The target, an antibiotic biosynthesis monooxygenase from Xanthomonadaceae: MKLDDWFGGANIVEARAKIVAILTAKPGQARALEELLRGMVAPSRAEPGNLRWDIWQDSAEPGRFVLDELYRDQAAVAAHRGTAHFQHYLAVIDTLAQRQAHVVLPFVVADLVPAPSTREPKPGDAT

The starting design, a 65-residue minibinder: QSELEKKLEYSKRMLKFFEDKIKNTGPKASKTAAQIYEEEIADFKLLIKQLEEQIKEEKKKKKKQ

Co-folded model of the target and the binder:
């Protein structure tokens, strides 16, 4: 398998890595799940390789949470999964929730050209 | 010691960490834990292979320059 071709030209060694996790509380477990997830926020955000660790709640299903996690690279994801706070989560999560999660990498798309936002003209534009 | 070589050493330590975790967890333990450890092992094996290839290619470029 040619790795450059597989990931749309991204270098997987240096690519950002994201975790999207959907956690649906088992009956009677929504409060316990919420407390577990709240306890993970500060320690996860303190990890050197973490760039984002946010909790979102399903707009229609109050016992369903979505974790929006962003890491510097896949090594940082693994570091997260080796922390004491993640190991605690791992020890209890199957009793609290059904879990669906994916580690995902950037898929390269064309961006819009940013509008010029500076009001300072470049000196080289006029002789 | 380059930044790629530092990443390689870290990745080898993490591979060993998760290999030890899955031995202690076993197939009878948490399905989520076993799944996660297996995913990390596979990912680190691939990452290590790619780091080794990138280090080799960097050394070839230095030699040509």
């Amino acid at each position: 398998m040619k790795l450059d071709d597989w990931f749309g030209g991204a270098n997987i060694v240096e690519a950002r890595a994201k975790i999207v996790a959907i956690l649906t509380a088992k009956p009677g477990q929504a409060r316990a799940l919420e407390e577990l997830l709240r306890g993970m926020v500060a320690p996860s955000r303190a990890e050197p390789g973490n760039l984002r660790w946010d909790i979102w709640q399903d707009s229609a299903e109050p016992g369903r949470f979505v974790l929006d996690e962003l890491y510097r690279d896949q090594a940082a994801v693994a570091a997260h999964r080796g922390t004491a706070h993640f190991q605690h989560y791992l020890a209890v999560i199957d009793t609290l929730a059904q879990r669906q999660a994916h580690v995902v990498l950037p898929f390269v798309v064309a961006d819009l050209v940013p509008a010029p936002s500076t009001r300072e003209p470049k000196p080289g534009d006029a002789t | 010691q380059s930044e790629l070589e530092k990443k390689l050493e870290y990745s080898k330590r993490m591979l060993k960490f998760f290999e030890d975790k899955i031995k202690n967890t076993g197939p009878k333990a948490s399905k989520t834990a076993a799944q996660i450890y297996e995913e990390e092992i596979a990912d680190f094996k691939l990452l290590i292979k790619q780091l080794e290839e990138q280090i080799k290619e960097e050394k070839k470029k230095k030699k040509k320059q």

The site centers on a helical stretch of the target that presents A75, A78, R81 and G82, followed by F86, Q87, L90 and D94. The target's R99 lies on a neighboring strand, and its N11, I12 and V13 form a loop to one side. The binder lays two helices, joined by a short loop, across this surface. All structures and binding effects here come from computation, and none has been measured at the bench. Each round mutates the template, meaning the best design so far, and is judged against it.

Round 1 makes Y10P+K31H, and the predicted effect is neutral. In the binder's first helix, Y10 rests on target A75, whereas proline finds no lasting partner. At the start of the second helix, K31 only grazes target D94, while H31 hydrogen bonds to it through the backbone. Elsewhere, packing is gained on target V13 and I93 and lost on L3, I12 and A75. These changes may simply cancel, and neither mutation is kept.

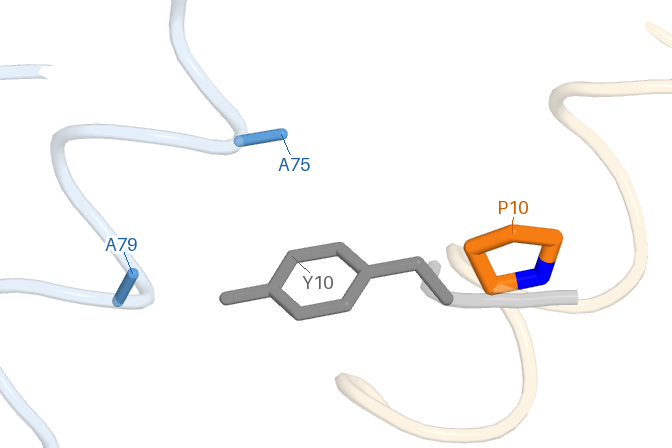
Y10P beside target A75 and A79, with the old side chain in gray, the new one in orange and the target's residues in blue. Throughout, dashed lines are the polar contacts of just the one model drawn; the text goes by what most predictions agree on, which may be fewer bonds.

Y10F, in round 2, is computed to be unfavorable. Phenylalanine keeps the ring that lies on target A75 and gives up only the hydroxyl, yet the complex can no longer be placed with confidence. The contacts do not explain this, particularly since proline was tolerated here alongside K31H. Y10 stays.

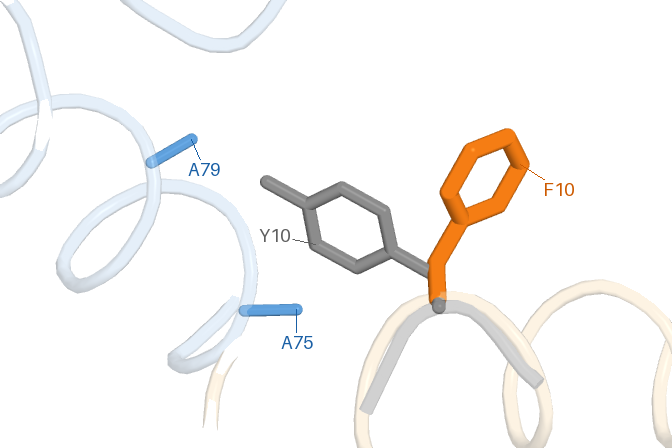
Y10F near target A75 and A79, with the variant laid onto the template's pose.

For T32S+A34L in round 3, the predicted effect is positive. Near the start of the binder's second helix, T32 hydrogen bonds to target D94 through both side chain and backbone, and leans on target L90 and R99. Serine keeps the bonds and the R99 contact but lets go of L90, which binder I36 now reaches. Binder K31 adds a backbone bond to D94, while K7 loses its salt bridge to target D73, and F44 and L46 leave target A75 and L3.

The smaller side chain may let the helix end settle against D94. Position 34 has no persistent target contact before or after, but leucine could act within the binder, so the credit cannot be divided. Both mutations enter the template.

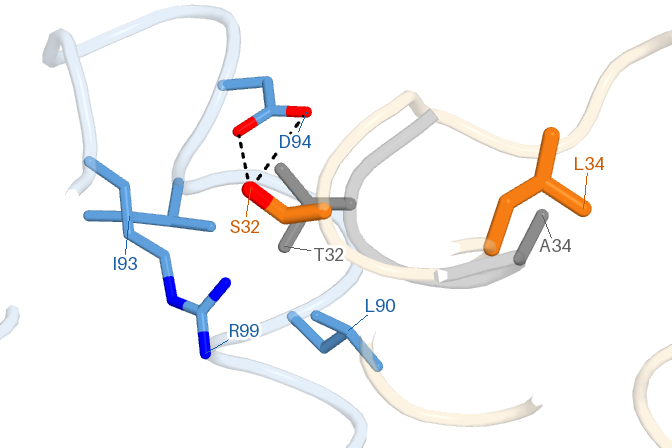
T32S+A34L, shown with target L90, I93, D94 and R99.

Round 4 tries S32D, which is computed to be strongly unfavorable. No reliable binding mode emerges. Serine's hydroxyl can donate a hydrogen bond to target D94, whereas aspartate would bring one negative charge up against another, a likely source of the trouble.

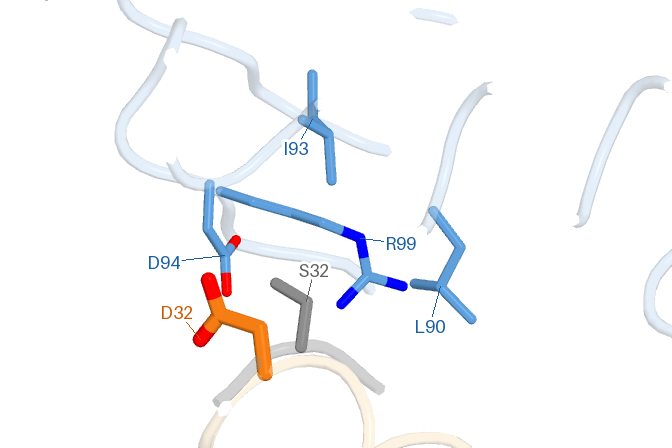
S32D superimposed on the template's pose, among target L90, I93, D94 and R99.

With S32Y+L46V in round 5, the predicted effect is strongly negative, and the binder's placement becomes uncertain. Tyrosine has a hydroxyl, but at the end of a large ring, probably too far out to bond to target D94 as serine does. Binder L46 has no regular target contact in this template, although valine, a poorer helix former, could also contribute.

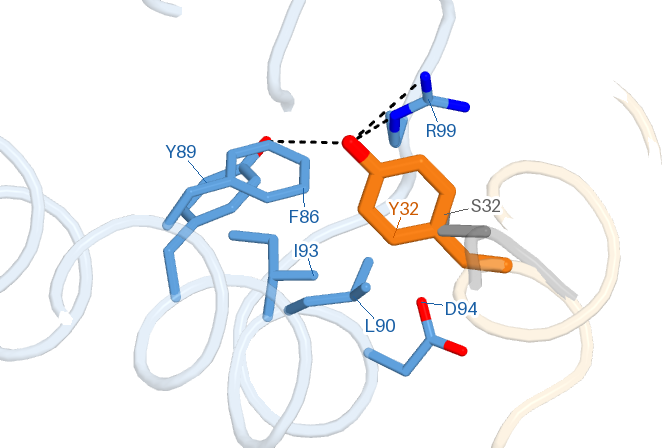
S32Y with target F86, Y89, L90, I93, D94 and R99.

Q50D, in round 6, leaves predicted binding essentially unchanged. Q50, late in the binder's second helix, only brushes target I12, and the shorter aspartate makes no consistent contact. There seems to be little to lose at this edge, and the template keeps glutamine.

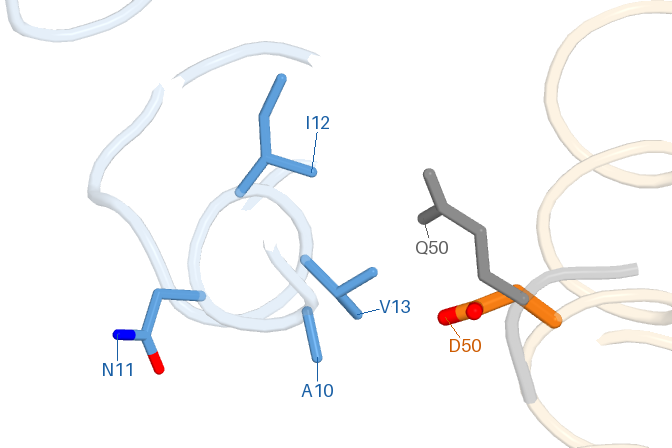
Q50D next to target A10, N11, I12 and V13.

In round 7, S32K is computed to be highly unfavorable, with no dependable docking. Lysine might seem a natural partner for target D94, but it is much longer than serine and would also approach the positive R99. Since both charges fare badly here, the position probably depends on a short side chain with a well-placed hydroxyl.

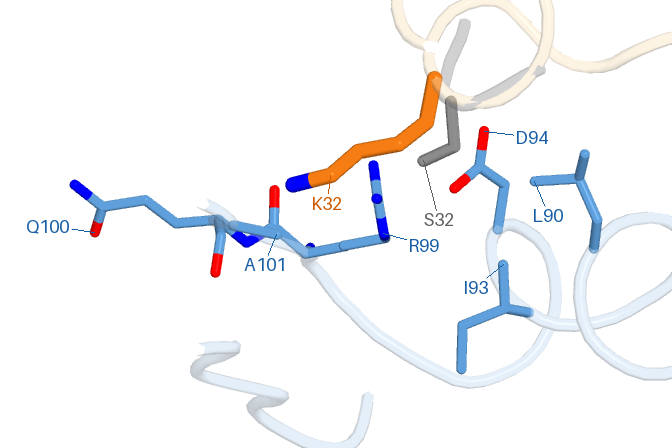
S32K overlaid on the template's pose, with target L90, I93, D94, R99, Q100 and A101.

Round 8 combines S30A+E39D, and the predicted effect is sharply negative. In the template, S30 in the binder's loop hydrogen bonds to target D94, and E39 in the second helix forms a salt bridge with target R81. Alanine removes the hydroxyl, while aspartate keeps the charge but shortens its reach. The variant has no well-defined pose, and either change could be responsible.

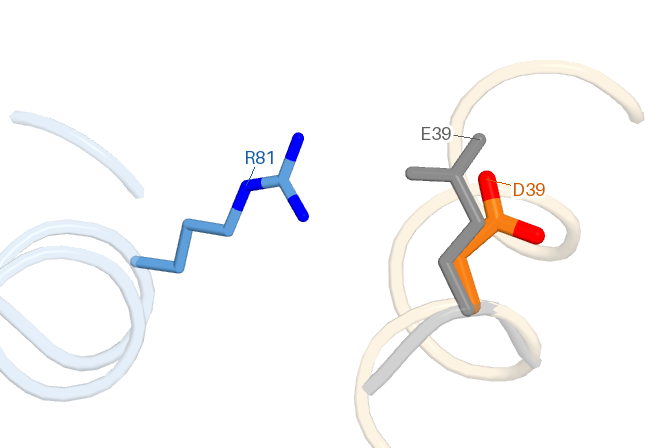
E39D and target R81, with the variant placed on the template's pose.

K21S+S32R, in round 9, is computed to be very unfavorable, and the model cannot settle on a complex. K21, in the binder's first helix, normally hydrogen bonds to target Q87 over a distance serine is unlikely to span. Arginine at 32 replaces the compact partner of target D94 with a long cation, much as lysine did, though this pair does not separate the two costs.

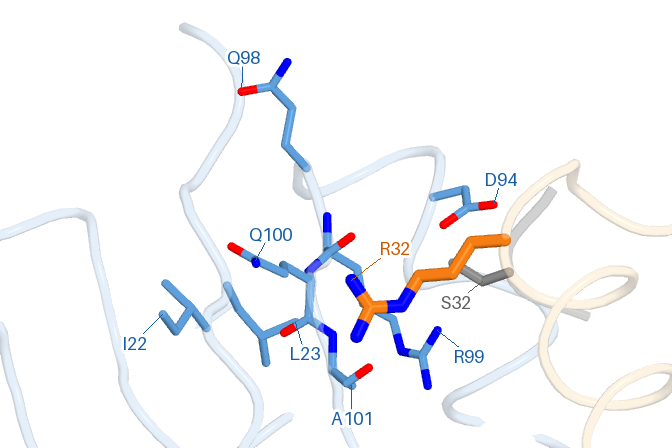
S32R laid onto the template's pose, with target I22, L23, D94, Q98, R99, Q100 and A101.

The predicted effect of F18E+Y37A in round 10 is strongly negative. Binder F18 lies against target A78 and R81, and binder Y37 covers target L90 while hydrogen bonding to Q87. Removing a ring from each helix leaves no credible bound arrangement. The likely cost is lost nonpolar surface, which a possible pairing of glutamate with R81 does not make up, but the share of each mutation is unknown.

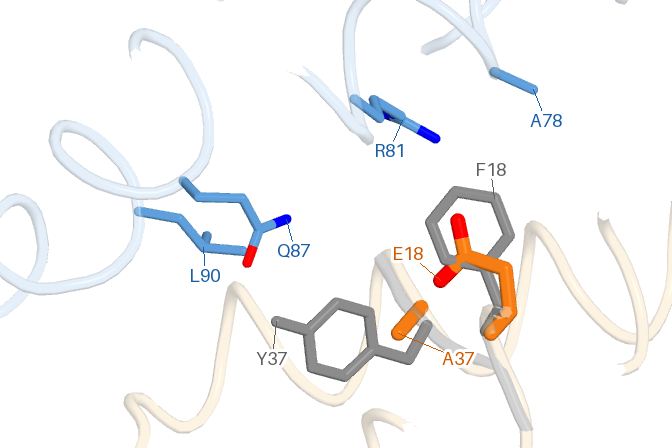
F18E+Y37A on the template's pose, facing target A78, R81, Q87 and L90.

Round 11 brings S30D+L47F, computed to be heavily unfavorable. Aspartate puts an acid where binder S30 bonds to the acidic target D94, and phenylalanine adds bulk where L47, in the second helix, sits against target V13. Repulsion and crowding are both plausible, and without a trustworthy pose they cannot be told apart.

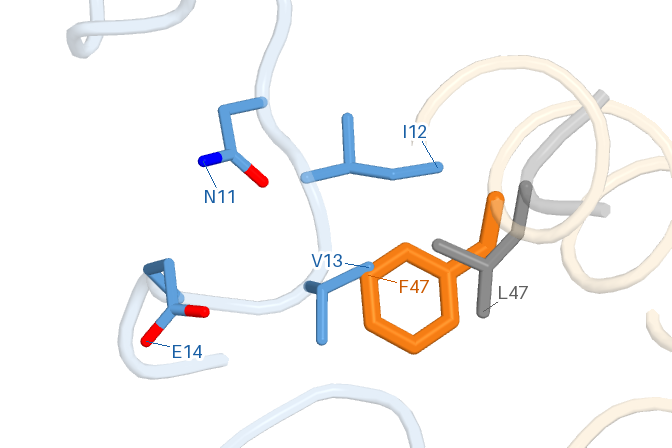
L47F superimposed on the template's pose, beside target N11, I12, V13 and E14.

For L47V in round 12, the predicted effect is negligible. The shorter valine loses leucine's contact with target V13 at no apparent cost, so that contact seems dispensable. This says little about whether a larger residue would fit. Leucine is retained.

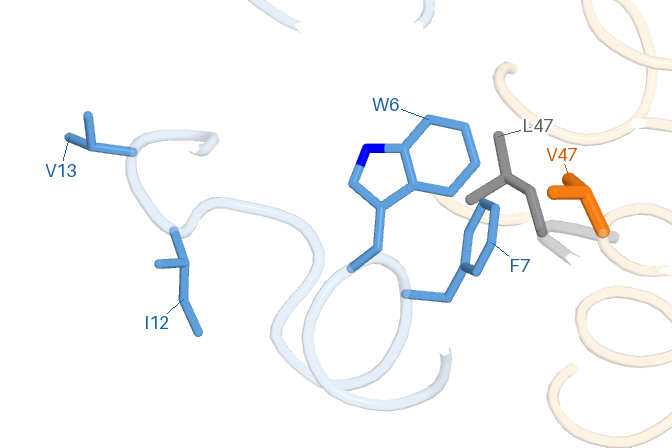
L47V near target W6, F7, I12 and V13.

Round 13 takes K21S alone, and its predicted effect is negative. The binder's position again becomes uncertain, which suggests that the lysine's long reach to target Q87 helps hold the first helix in place. The penalty is smaller than in round 9, implying that S32R added a cost of its own there.

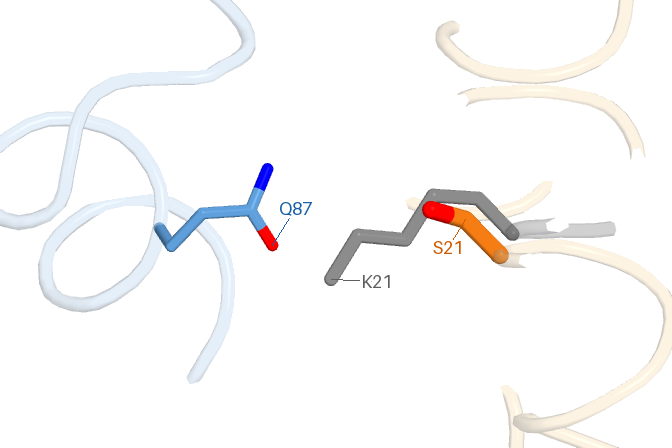
K21S opposite target Q87.

E39D+E40N, in round 14, is computed to be strongly unfavorable and yields no convincing complex. Both binder glutamates form salt bridges with target R81, and E40 also packs against R81 and A78. Shortening one and neutralizing the other probably weakens that hold. E39D has now appeared in two badly faring pairs, which makes it suspect without isolating it.

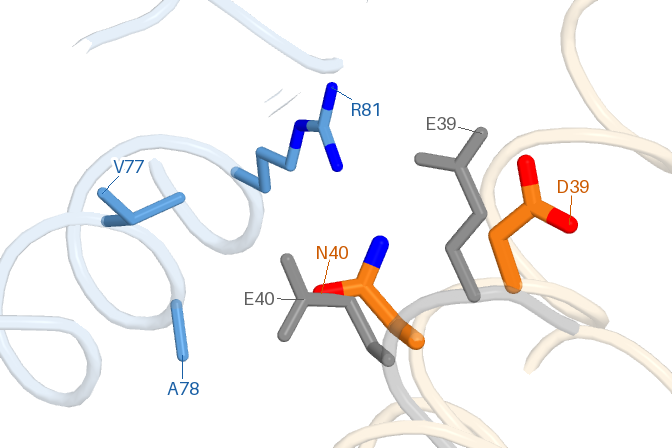
E39D+E40N with target V77, A78 and R81.

With F44T in round 15, the predicted effect is strongly positive. F44, in the binder's second helix, packs against target A78, which threonine scarcely reaches. The gains appear on the first helix, where binder K7 recovers its salt bridge to target D73 and packs on A75, and binder Y10 shifts from target A75 to A79. The large ring may have been keeping that helix from seating well. F44T joins the template.

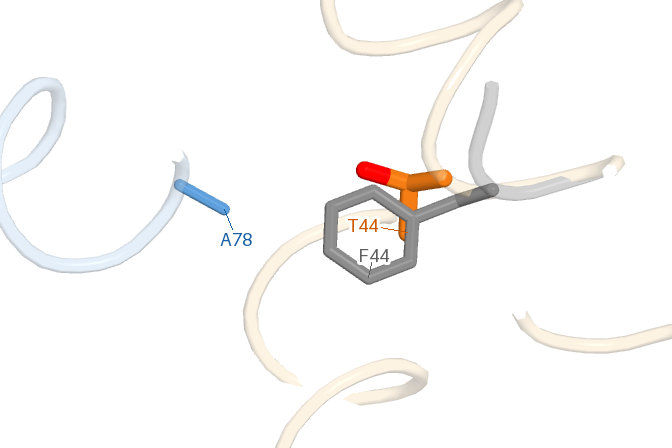
F44T beside target A78.

Round 16 makes I36T+E40S, which is computed to be favorable. Binder I36 packs among target R81, F86, L90 and R99. Threonine keeps the contacts with R81, F86 and L90 and turns the one with R99 into a hydrogen bond, a sensible match for a patch that is part greasy and part polar. Binder S40 trades glutamate's salt bridge and packing for a hydrogen bond to target R81, so a charge at 40 is not essential in this setting.

Binder E39 also gains a hydrogen bond to the backbone of target V103, while L47 loses a contact with target I12. Both mutations are kept, with the benefit belonging to the pair.

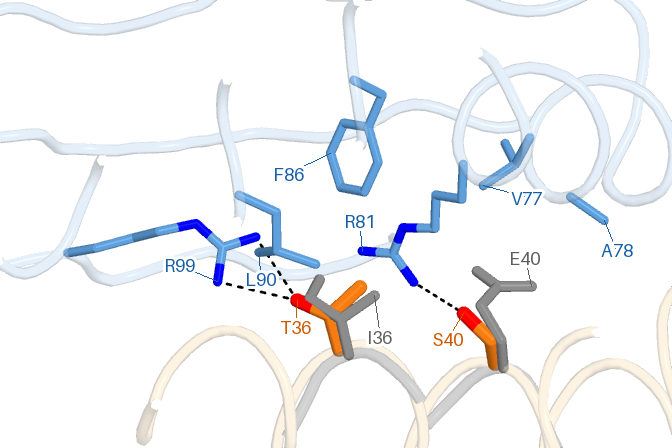
I36T+E40S among target V77, A78, R81, F86, L90 and R99.

The best design overall carries T32S+A34L+I36T+E40S+F44T. It is predicted to bind far better than the start, and its interface is modelled with confidence.

Its sequence is: QSELEKKLEYSKRMLKFFEDKIKNTGPKASKSALQTYEESIADTKLLIKQLEEQIKEEKKKKKKQ

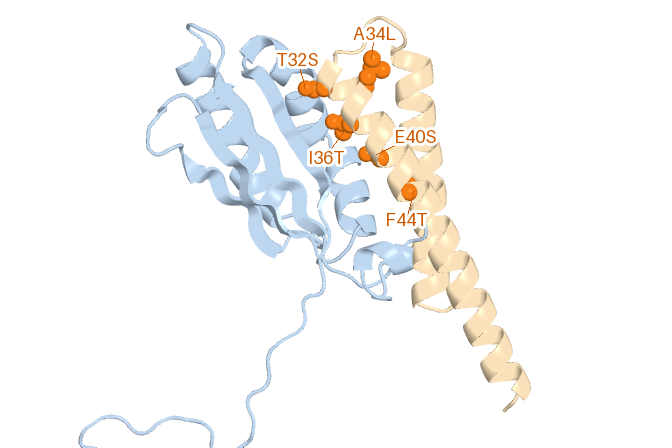
The whole final complex, with the target in pale blue, the binder in pale orange and the side chains that differ from the start as orange spheres.

Against this target, the predictions favor a small hydroxyl side chain at binder position 32, where it and the nearby backbone bond to target D94. They favor long polar residues where there is distance to cover: binder K21 to target Q87, K7 to D73 and, on less direct evidence, E39 to R81 and V103. Compact polar residues suit the middle of the second helix, with T36 and S40 together engaging target R99 and R81, and threonine preferred to phenylalanine at 44.

Nonpolar contact comes from binder Y10, M14, F17 and F18 over target A79, A78, G82 and R81, and from A33 and Y37 over target L90. Binder positions 47 and 50, by the target's I12 and V13, tolerate the shorter residues tried. The predictions argue against charge or bulk at 32, serine at 21 and phenylalanine at 10. On the evidence of paired mutations only, they also discourage replacing S30, shortening E39 or removing the rings at 18 and 37.